# Substitutions in a nanobody designed against a bacterial glutaredoxin domain

The starting design is a nanobody modelled against a bacterial glutaredoxin domain-containing protein. All structures and effects on binding described here are computed, not measured.

Target sequence: MAETEIVTAEGCVHCENAKKYLNEKGISYTEKPFDKMTDTELGNLVDRLGQDFGNRVGFPIICNTKTNKCVIGNDPAGIDEVVKG

Starting nanobody: QVQLQESGGGLVQAGGSLRLSCAASGSIFRKYNVGWYRQAPGKEREFVAGIVLRVLLIYADSVKGRFTISRDNAKNTVYLQMNSLKPEDTAVYYCAVRKASGPTNIKDPFEELFYWGQGTQVTVSS

Predicted complex (target, then binder):
């Protein structure tokens, strides 16, 4: 089971670039297209993101399933921090 | 191309209520962020309320506690319930959608990729 999840959207270039970055780093991940997620799953995701993301939400969203830390966007430094725990 | 149609505007006394509807073609609200915006004569278009990631409700400070955004997925329709209306709420109200595919600020109506409805007039008399 991968500890890293990436929430994606259809036609999202930043999502493809983030997956490419994860692959280059050898990091296993589970991809979750947001339009396949239930409203309950999305509500839990929004709760993990916190209040500061309410105005600037977009994709990809990359989360560590053990720590519940997340980062938004193709942000290599933020992705590295999230995946290390 | 996305098509949006607003309805429910009209003339109402201060303190009254109106419910606006935004009907959309297809099942677009599952994949799109949606917002209500308004523009009074001589003013810039401003954000009123929005739904982000299908579940996060966001309001402008000036309407919090008075306006409620909601949706009906079966009807592909988003609503804006406007209570305790004030003359300052007089404006043309627009709904707009943007794909939720990248970072976006739903409060900024000038971000690219917004699809807009034609607008519906709301007039609040004193």
């Amino acid at each position: 089971m991968a500890e890293t999840e990436i929430v994606t959207a259809e036609g999202c270039v930043h999502c493809e670039n983030a997956k490419k970055y994860l692959n280059e780093k050898g990091i296993s991940y589970t991809e979750k297209p947001f339009d396949k997620m239930t409203d309950t799953e999305l509500g839990n995701l929004v709760d993990r993101l916190g209040q500061d993301f309410g105005n600037r939400v977009g994709f990809p969203i990359i989360c560590n399933t053990k720590t519940n830390k997340c980062v938004i966007g193709n942000d290599p430094a933020g992705i590295d921090e999230v995946v290390k725990g | 191309q996305v098509q949006l149609q607003e309805s429910g505007g009209g003339l109402v006394q201060a303190g009254g209520s109106l419910r606006l509807s935004c009907a959309a073609s297809g099942s677009i609200f599952r994949k799109y962020n949606v917002g209500w915006y308004r523009q009074a004569p001589g003013k810039e278009r401003e954000f009123v309320a929005g739904i982000v990631l299908r579940v996060l409700l966001i309001y402008a400070d000036s309407v919090k506690g008075r306006f409620t955004i909601s949706r009906d997925n079966a009807k592909n329709t988003v609503y804006l319930q406007m209570n305790s209306l004030k003359p300052e709420d007089t404006a043309v109200y627009y709904c707009a959608v943007r794909k939720a595919s990248g970072p976006t600020n739903i409060k900024d109506p000038f971000e690219e990729l917004f699809y807009w409805g034609q607008g519906t007039q709301v007039t609040v008399s004193s």

Numbering runs sequentially along each chain, without an antibody scheme. In CDR1, the nanobody's Arg30 hydrogen-bonds to the target backbone and Lys31 forms a salt bridge with target Glu10. CDR2 lies against a largely nonpolar surface that includes target Phe34, Leu42, Val46, Val57 and Phe59, and its Arg54 pairs with target Asp39, as does framework Arg71. In CDR3, Ala100, Thr104 and Lys107 meet the target loop running from Asn55 to Phe59.

Each step alters the parent sequence, meaning the best nanobody so far, and is compared with it.

Step 1. Arginine in place of Ser101, in CDR3, leaves predicted binding about the same. Serine only grazes target Ala9, Glu10 and Phe59, and arginine merely brushes Gly11, Cys12, His14 and Phe59. The longer side chain finds no firm partner, and the parent sequence stands.

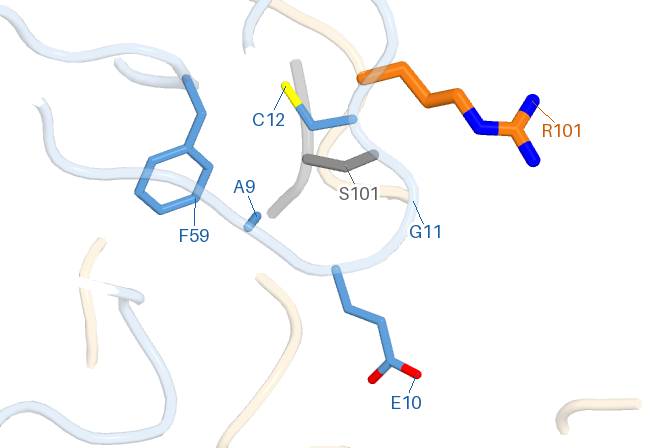
Arginine (orange) in place of Ser101 (gray), with target Ala9, Glu10, Gly11, Cys12 and Phe59 (blue). In every panel, a dashed line is a polar contact in that particular model; the discussion ignores those that don't recur across predictions.

Step 2. Tyrosine in place of Ser101 makes no clear difference to predicted binding. The ring rests on target Gly11 and Cys12, more closely than serine meets anything, but that contact apparently adds little. Serine stays.

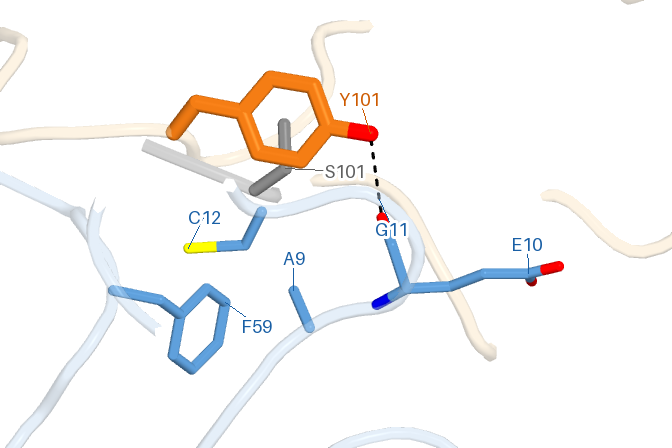
Tyrosine in place of Ser101, with target Ala9 through Cys12 and Phe59.

Step 3. Asparagine in place of Arg54, in CDR2, is predicted to weaken binding greatly. Arginine hydrogen-bonds to the backbone of target Phe34 and Met37, pairs with Asp39 and lies against Leu42. The variant cannot be placed reliably on the target, plausibly because a short, neutral amide cannot span those partners. Arginine stays.

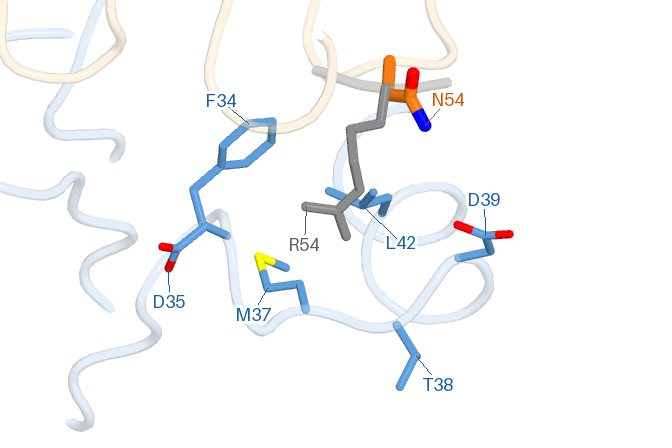
Asparagine in place of Arg54, with target Phe34, Met37, Asp39 and Leu42.

Step 4. Aspartate in place of Ala100, proline in place of Ser101 and tyrosine in place of Pro103 together leave predicted binding about level. Pro101 nestles against target Ala9, Cys12 and Phe59 and makes a backbone hydrogen bond with Phe59. However, Asp100 gives up alanine's contact with Phe59, and Tyr103 loses proline's light touch on the target. Elsewhere, nanobody Leu53 gains target Val46, while nanobody Lys31 leaves target Asp35. Gains and losses may cancel, and the set is not kept.

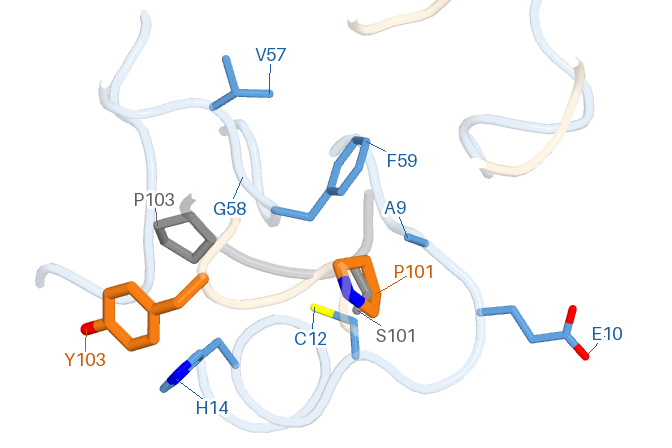
Proline in place of Ser101 and tyrosine in place of Pro103, with target Ala9, Cys12, His14 and Phe59.

Step 5. Aspartate in place of Ala100, on its own, is predicted to strengthen binding. Alanine touches target Phe59, whereas aspartate has no lasting contact, so the benefit seems indirect. Nanobody Leu53 now reaches target Val46 and Ile61, and nanobody Pro103 reaches target Ile72, suggesting that the loops seat differently. Asp100 joins the parent sequence, in which Ser101 also lies against target Cys12 and Phe59 and shares a backbone hydrogen bond with the latter.

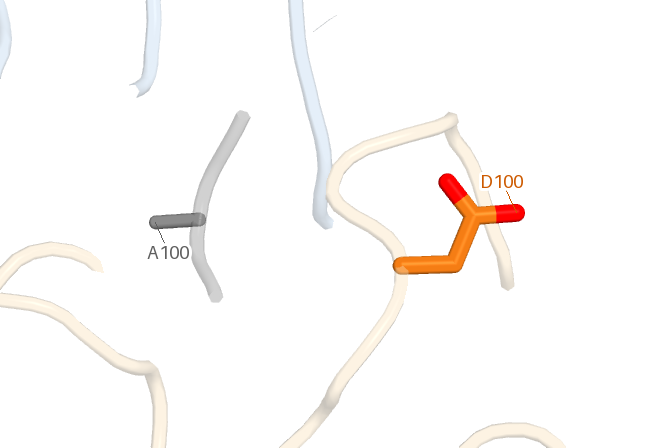
Aspartate in place of Ala100, with the old binder laid onto the new pose and no target residue near enough to draw.

Step 6. With valine in place of Leu53, glycine in place of Arg54 and valine in place of Thr104, the nanobody is predicted to bind far more weakly. No dependable pose emerges. Valine shortens the side chain that meets target Phe34, Val46, Phe59 and Ile61, and glycine removes arginine's polar network. Step 3 makes the arginine a likely cause, but the effects cannot be separated. All are dropped.

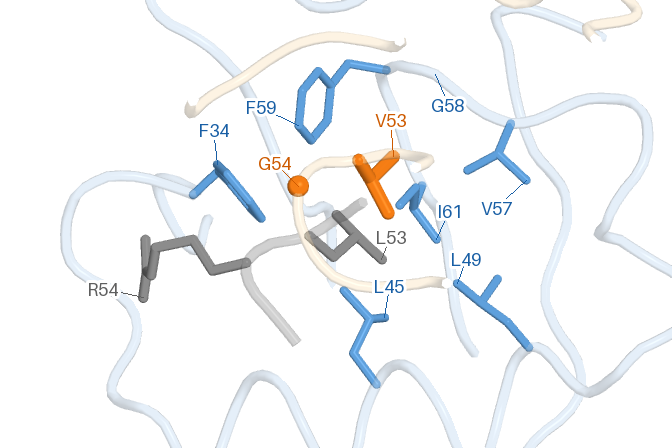
Valine in place of Leu53 and glycine in place of Arg54, with target Phe34, Leu45, Phe59 and Ile61.

Step 7. Aspartate in place of Asn105, in CDR3, has no appreciable predicted effect. Asparagine leans on target Asn55, and aspartate hydrogen-bonds to that same residue. This looks like an even trade, and asparagine remains.

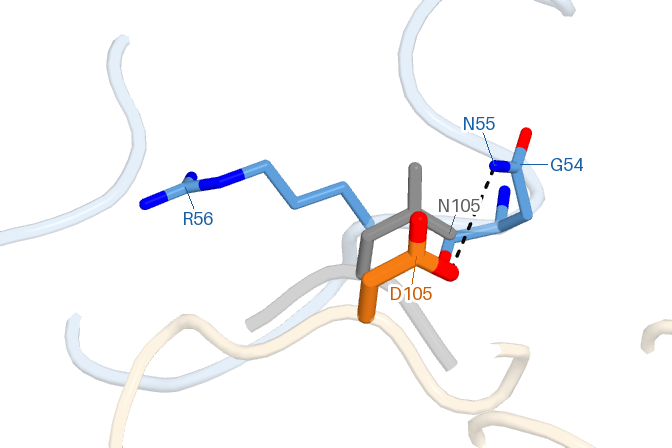
Aspartate in place of Asn105, with target Gly54, Asn55 and Arg56.

Step 8. Alanine in place of Ser101 is predicted to weaken binding. It keeps the backbone hydrogen bond and packing with target Phe59 but loses Cys12, and nanobody Leu53 slips off target Phe34. Removing the hydroxyl probably costs contact while supplying nothing in return. Serine is retained.

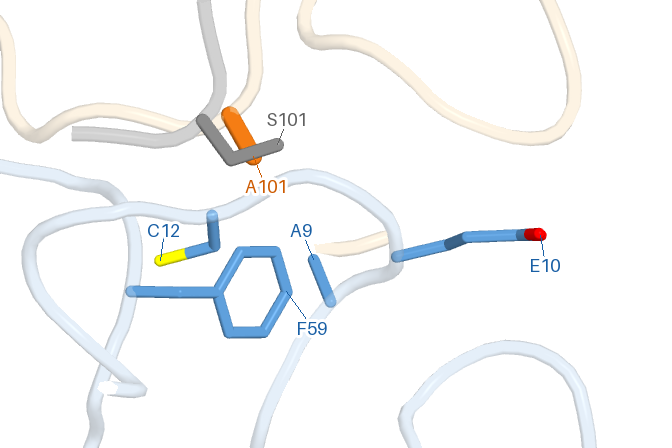
Alanine in place of Ser101, with target Ala9, Glu10, Cys12 and Phe59.

Step 9. Asparagine in place of Tyr32, in CDR1, leaves predicted binding essentially unchanged. Tyrosine only skims target Phe34 and asparagine makes no consistent contact, so there seems little to lose here. The parent sequence is unchanged.

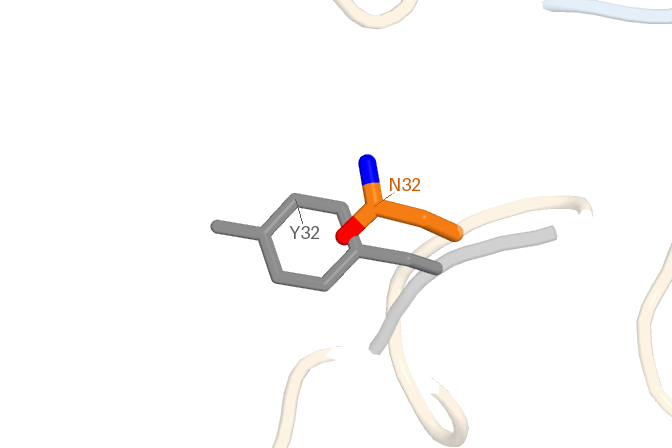
Asparagine in place of Tyr32, with no target residue near enough to draw.

Step 10. Lysine in place of Arg54 is predicted to weaken binding sharply, and the complex no longer settles into a trustworthy pose. Lysine keeps the positive charge but lacks the broad guanidinium group, which can donate hydrogen bonds in several directions. That shape probably lets arginine engage target Phe34, Met37 and Asp39 at once. Arginine stays.

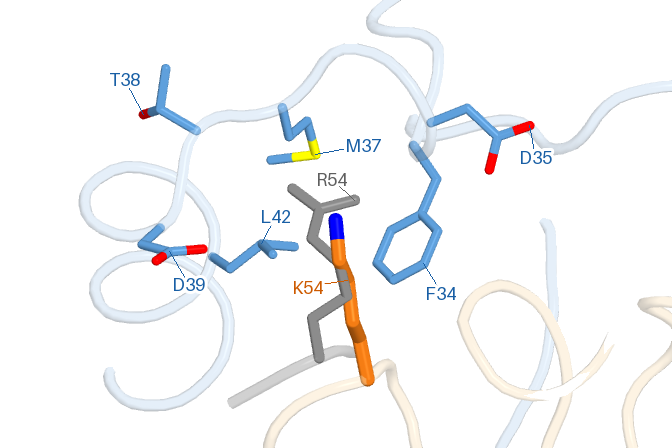
Lysine in place of Arg54, with target Phe34, Met37, Asp39 and Leu42.

Step 11. Tryptophan in place of Tyr32, valine in place of Leu53 and isoleucine in place of Arg54 give a nanobody predicted to bind much more weakly. Its placement is too uncertain to read contacts from. Isoleucine offers no charge to target Asp39 and valine has less reach toward the nonpolar patch, though no single substitution can be blamed. None is kept.

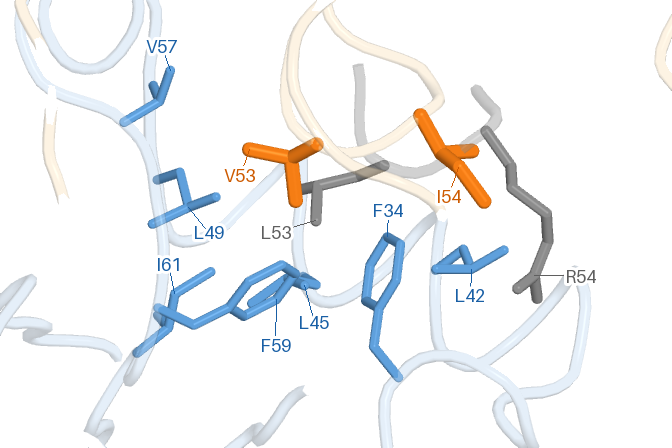
Valine in place of Leu53 and isoleucine in place of Arg54, with target Phe34, Leu42, Phe59 and Ile61.

Step 12. With leucine in place of Pro103, in CDR3, predicted binding holds steady. Proline sits against target Arg56, Ile72 and Gly73, while leucine keeps Arg56 and Ile72 and swaps Gly73 for Val57. Either nonpolar side chain seems to serve, and proline remains.

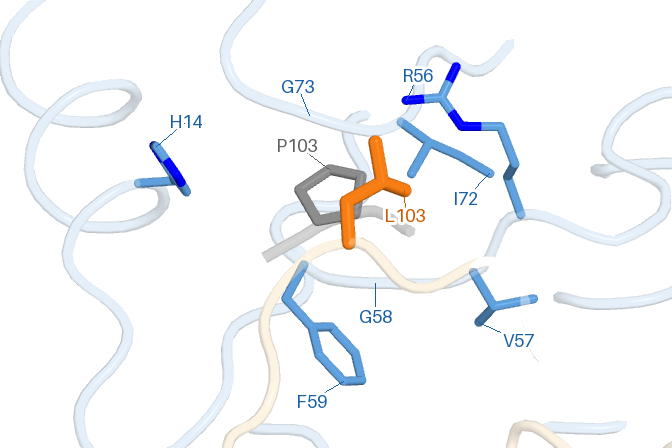
Leucine in place of Pro103, with target Arg56, Val57, Ile72 and Gly73.

Step 13. Methionine in place of Tyr32, phenylalanine in place of Leu56 and glutamine in place of Thr104 are together predicted to weaken binding severely. No credible pose is found. In the parent sequence, Leu56 of CDR2 touches target Val46 and Phe53, and Thr104 makes a backbone hydrogen bond with target Val57. A rigid ring might crowd the first site, but the cause is unresolved. The set is discarded.

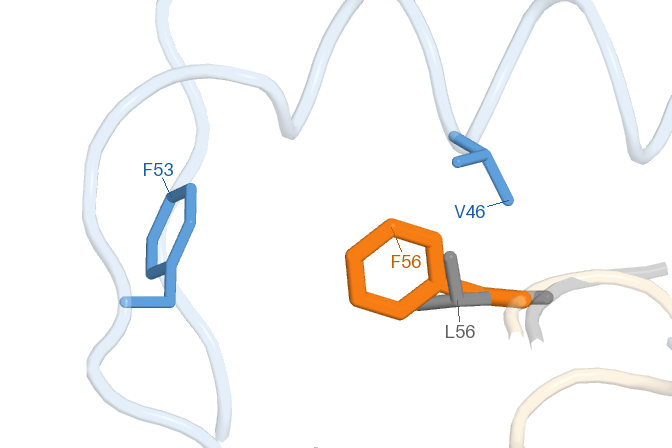
Phenylalanine in place of Leu56, with target Val46 and Phe53.

Step 14. Lysine in place of Leu53 is predicted to make the nanobody bind far more weakly. Leucine sits among target Phe34, Val46, Phe59 and Ile61, and the variant finds no reliable position. Burying a charge among these oily side chains would likely be costly. Leucine stays.

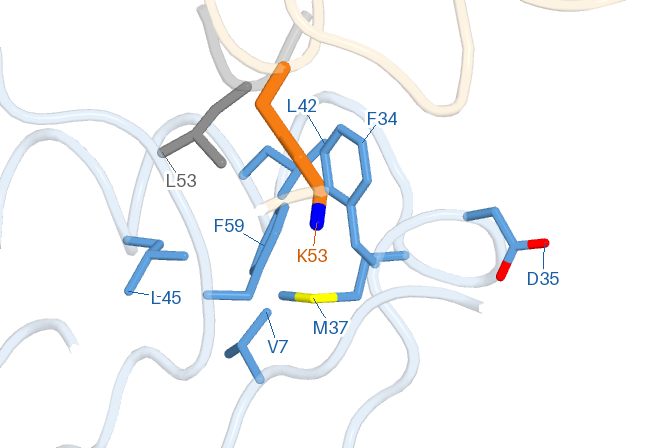
Lysine in place of Leu53, with the variant laid onto the earlier pose beside target Phe34, Leu42, Leu45 and Phe59.

Step 15. With asparagine in place of Tyr32, lysine in place of Leu56 and isoleucine in place of Thr104, the nanobody is predicted to bind more tightly. Ile104 preserves the backbone hydrogen bond with target Val57 and adds packing against it. Lys56 still touches target Val46 but leaves Phe53, and Asn32 stays clear of the target. Asn32 alone is neutral in step 9, which points toward the other substitutions or the combination, without singling one out. All three enter the parent sequence.

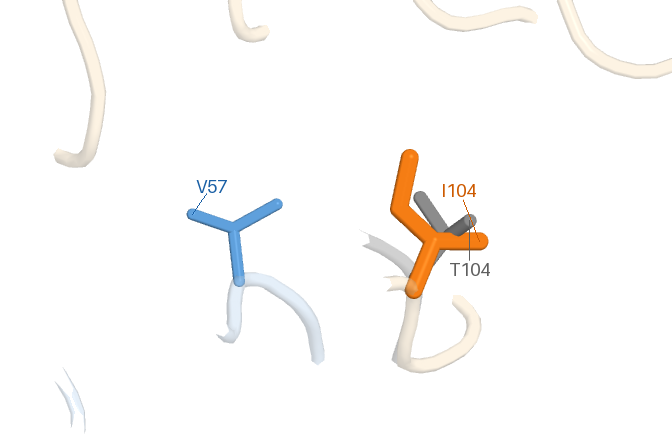
Isoleucine in place of Thr104, with target Val57.

Step 16. Serine in place of Ile106, in CDR3, is predicted to weaken binding. Isoleucine lies against target Asn55 and shares a backbone hydrogen bond with it; serine does neither. Nearby, nanobody Pro103 loses target Ile72, Ile104 loses its hydrogen bond to target Val57, and Lys107 leaves target Asn55. New contacts from nanobody Asn33 and Leu53 evidently do not compensate. Isoleucine may brace this stretch of the loop, and it is retained.

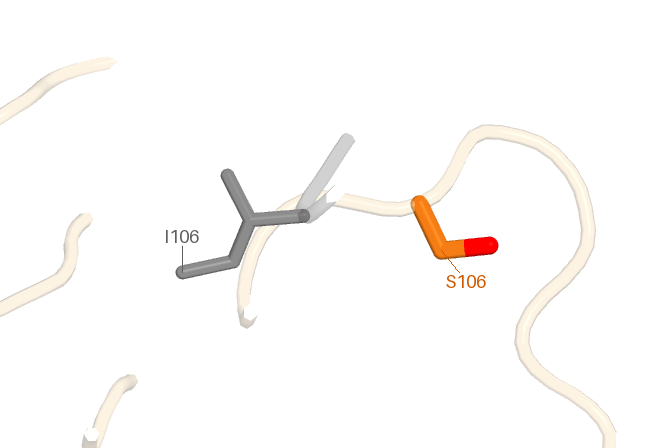
Serine in place of Ile106, with the old binder laid onto the new pose and no target residue near enough to draw.

Step 17. Lysine in place of Arg54, now in the updated parent sequence, is predicted to weaken binding, though less drastically than in step 10. This time the pose is readable. Lysine still lies against target Phe34 and Leu42 but loses the backbone hydrogen bonds and the salt bridge to Asp39, supporting the idea that charge alone is insufficient. Arginine stays.

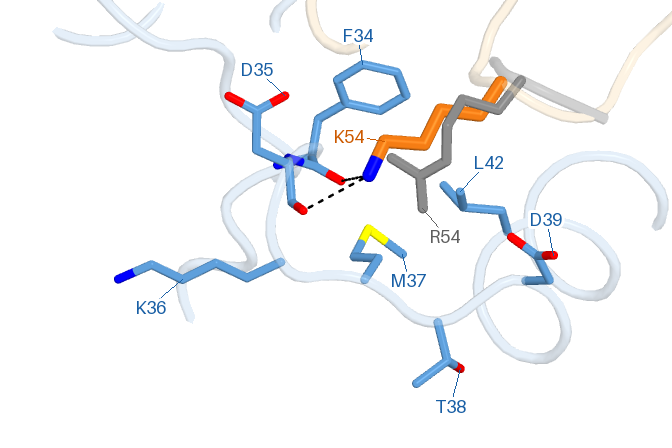
Lysine in place of Arg54, with target Phe34 through Asp39 and Leu42.

Step 18. Aspartate in place of Leu53 is predicted to weaken binding greatly, leaving no convincing pose. A short, charged side chain is a poor match for the patch around target Phe34, Val46, Phe59 and Ile61. Taken with step 14, this suggests that the site rejects either charge. Leucine remains.

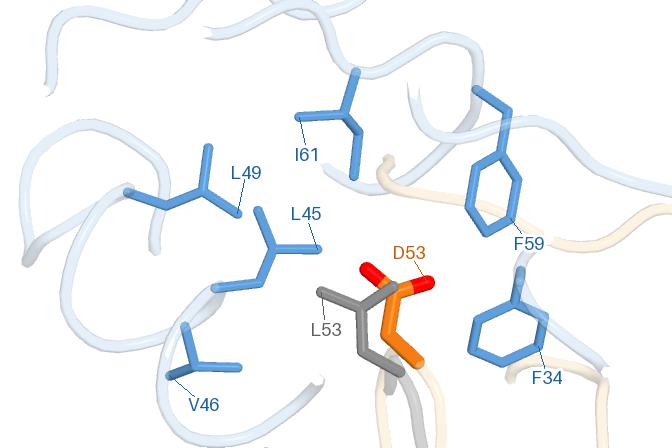
Aspartate in place of Leu53, with the variant laid onto the earlier pose beside target Phe34, Val46, Phe59 and Ile61.

Step 19. Asparagine in place of Ser101 is predicted to strengthen binding. It keeps serine's packing and backbone hydrogen bond with target Phe59, trades Cys12 for Ala9, and adds a hydrogen bond to the backbone of Glu10. The amide seems to have the right reach for a bond that none of the other residues tried here makes. Asn101 is carried forward.

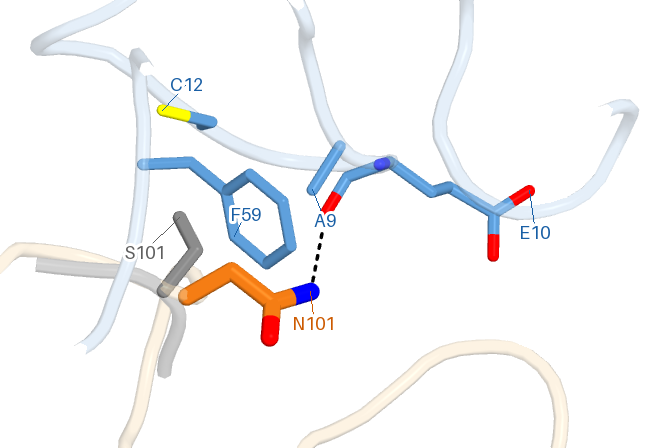
Asparagine in place of Ser101, with target Ala9, Glu10, Cys12 and Phe59.

The best design overall comes from step 19 and carries Asn32, Lys56, Asp100, Asn101 and Ile104. It is predicted to bind far more tightly than the starting design, with moderate confidence in the modelled interface.

Final nanobody: QVQLQESGGGLVQAGGSLRLSCAASGSIFRKNNVGWYRQAPGKEREFVAGIVLRVKLIYADSVKGRFTISRDNAKNTVYLQMNSLKPEDTAVYYCAVRKDNGPINIKDPFEELFYWGQGTQVTVSS

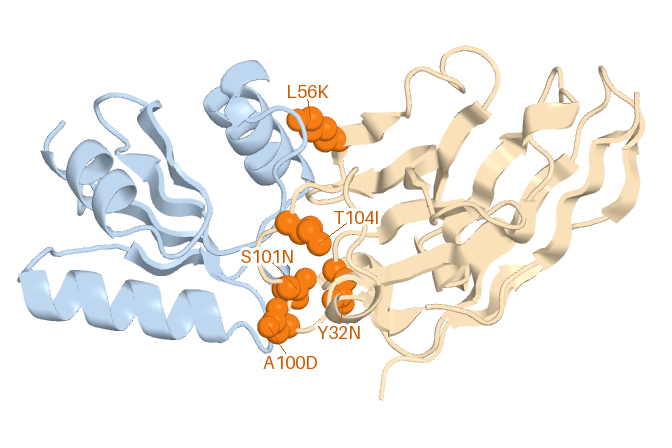
The whole final complex, with the target pale blue, the binder pale orange and side chains that differ from the start as orange spheres.

Against this target, the predictions favor a CDR2 that pairs a nonpolar anchor with a polar one. Nanobody position 53 suits leucine, set among target Phe34, Leu42, Leu45, Val46, Phe59 and Ile61. Position 54 suits arginine, which reaches target Asp39 and the backbone of Phe34 and Met37 together.

In CDR3, they favor backbone hydrogen bonds to target Asn55, Val57 and Phe59, supported by isoleucine at nanobody position 106 and a compact amide at 101. Aspartate at 100 helps without a steady contact of its own, and 103 accepts proline or leucine. Ile104 and Lys56 are favored only as part of a set, while positions 32 and 105 tolerate the single substitutions tried. The predictions argue against a charge at 53, replacing Arg54 even with lysine, and trimming 101 to alanine or 106 to serine.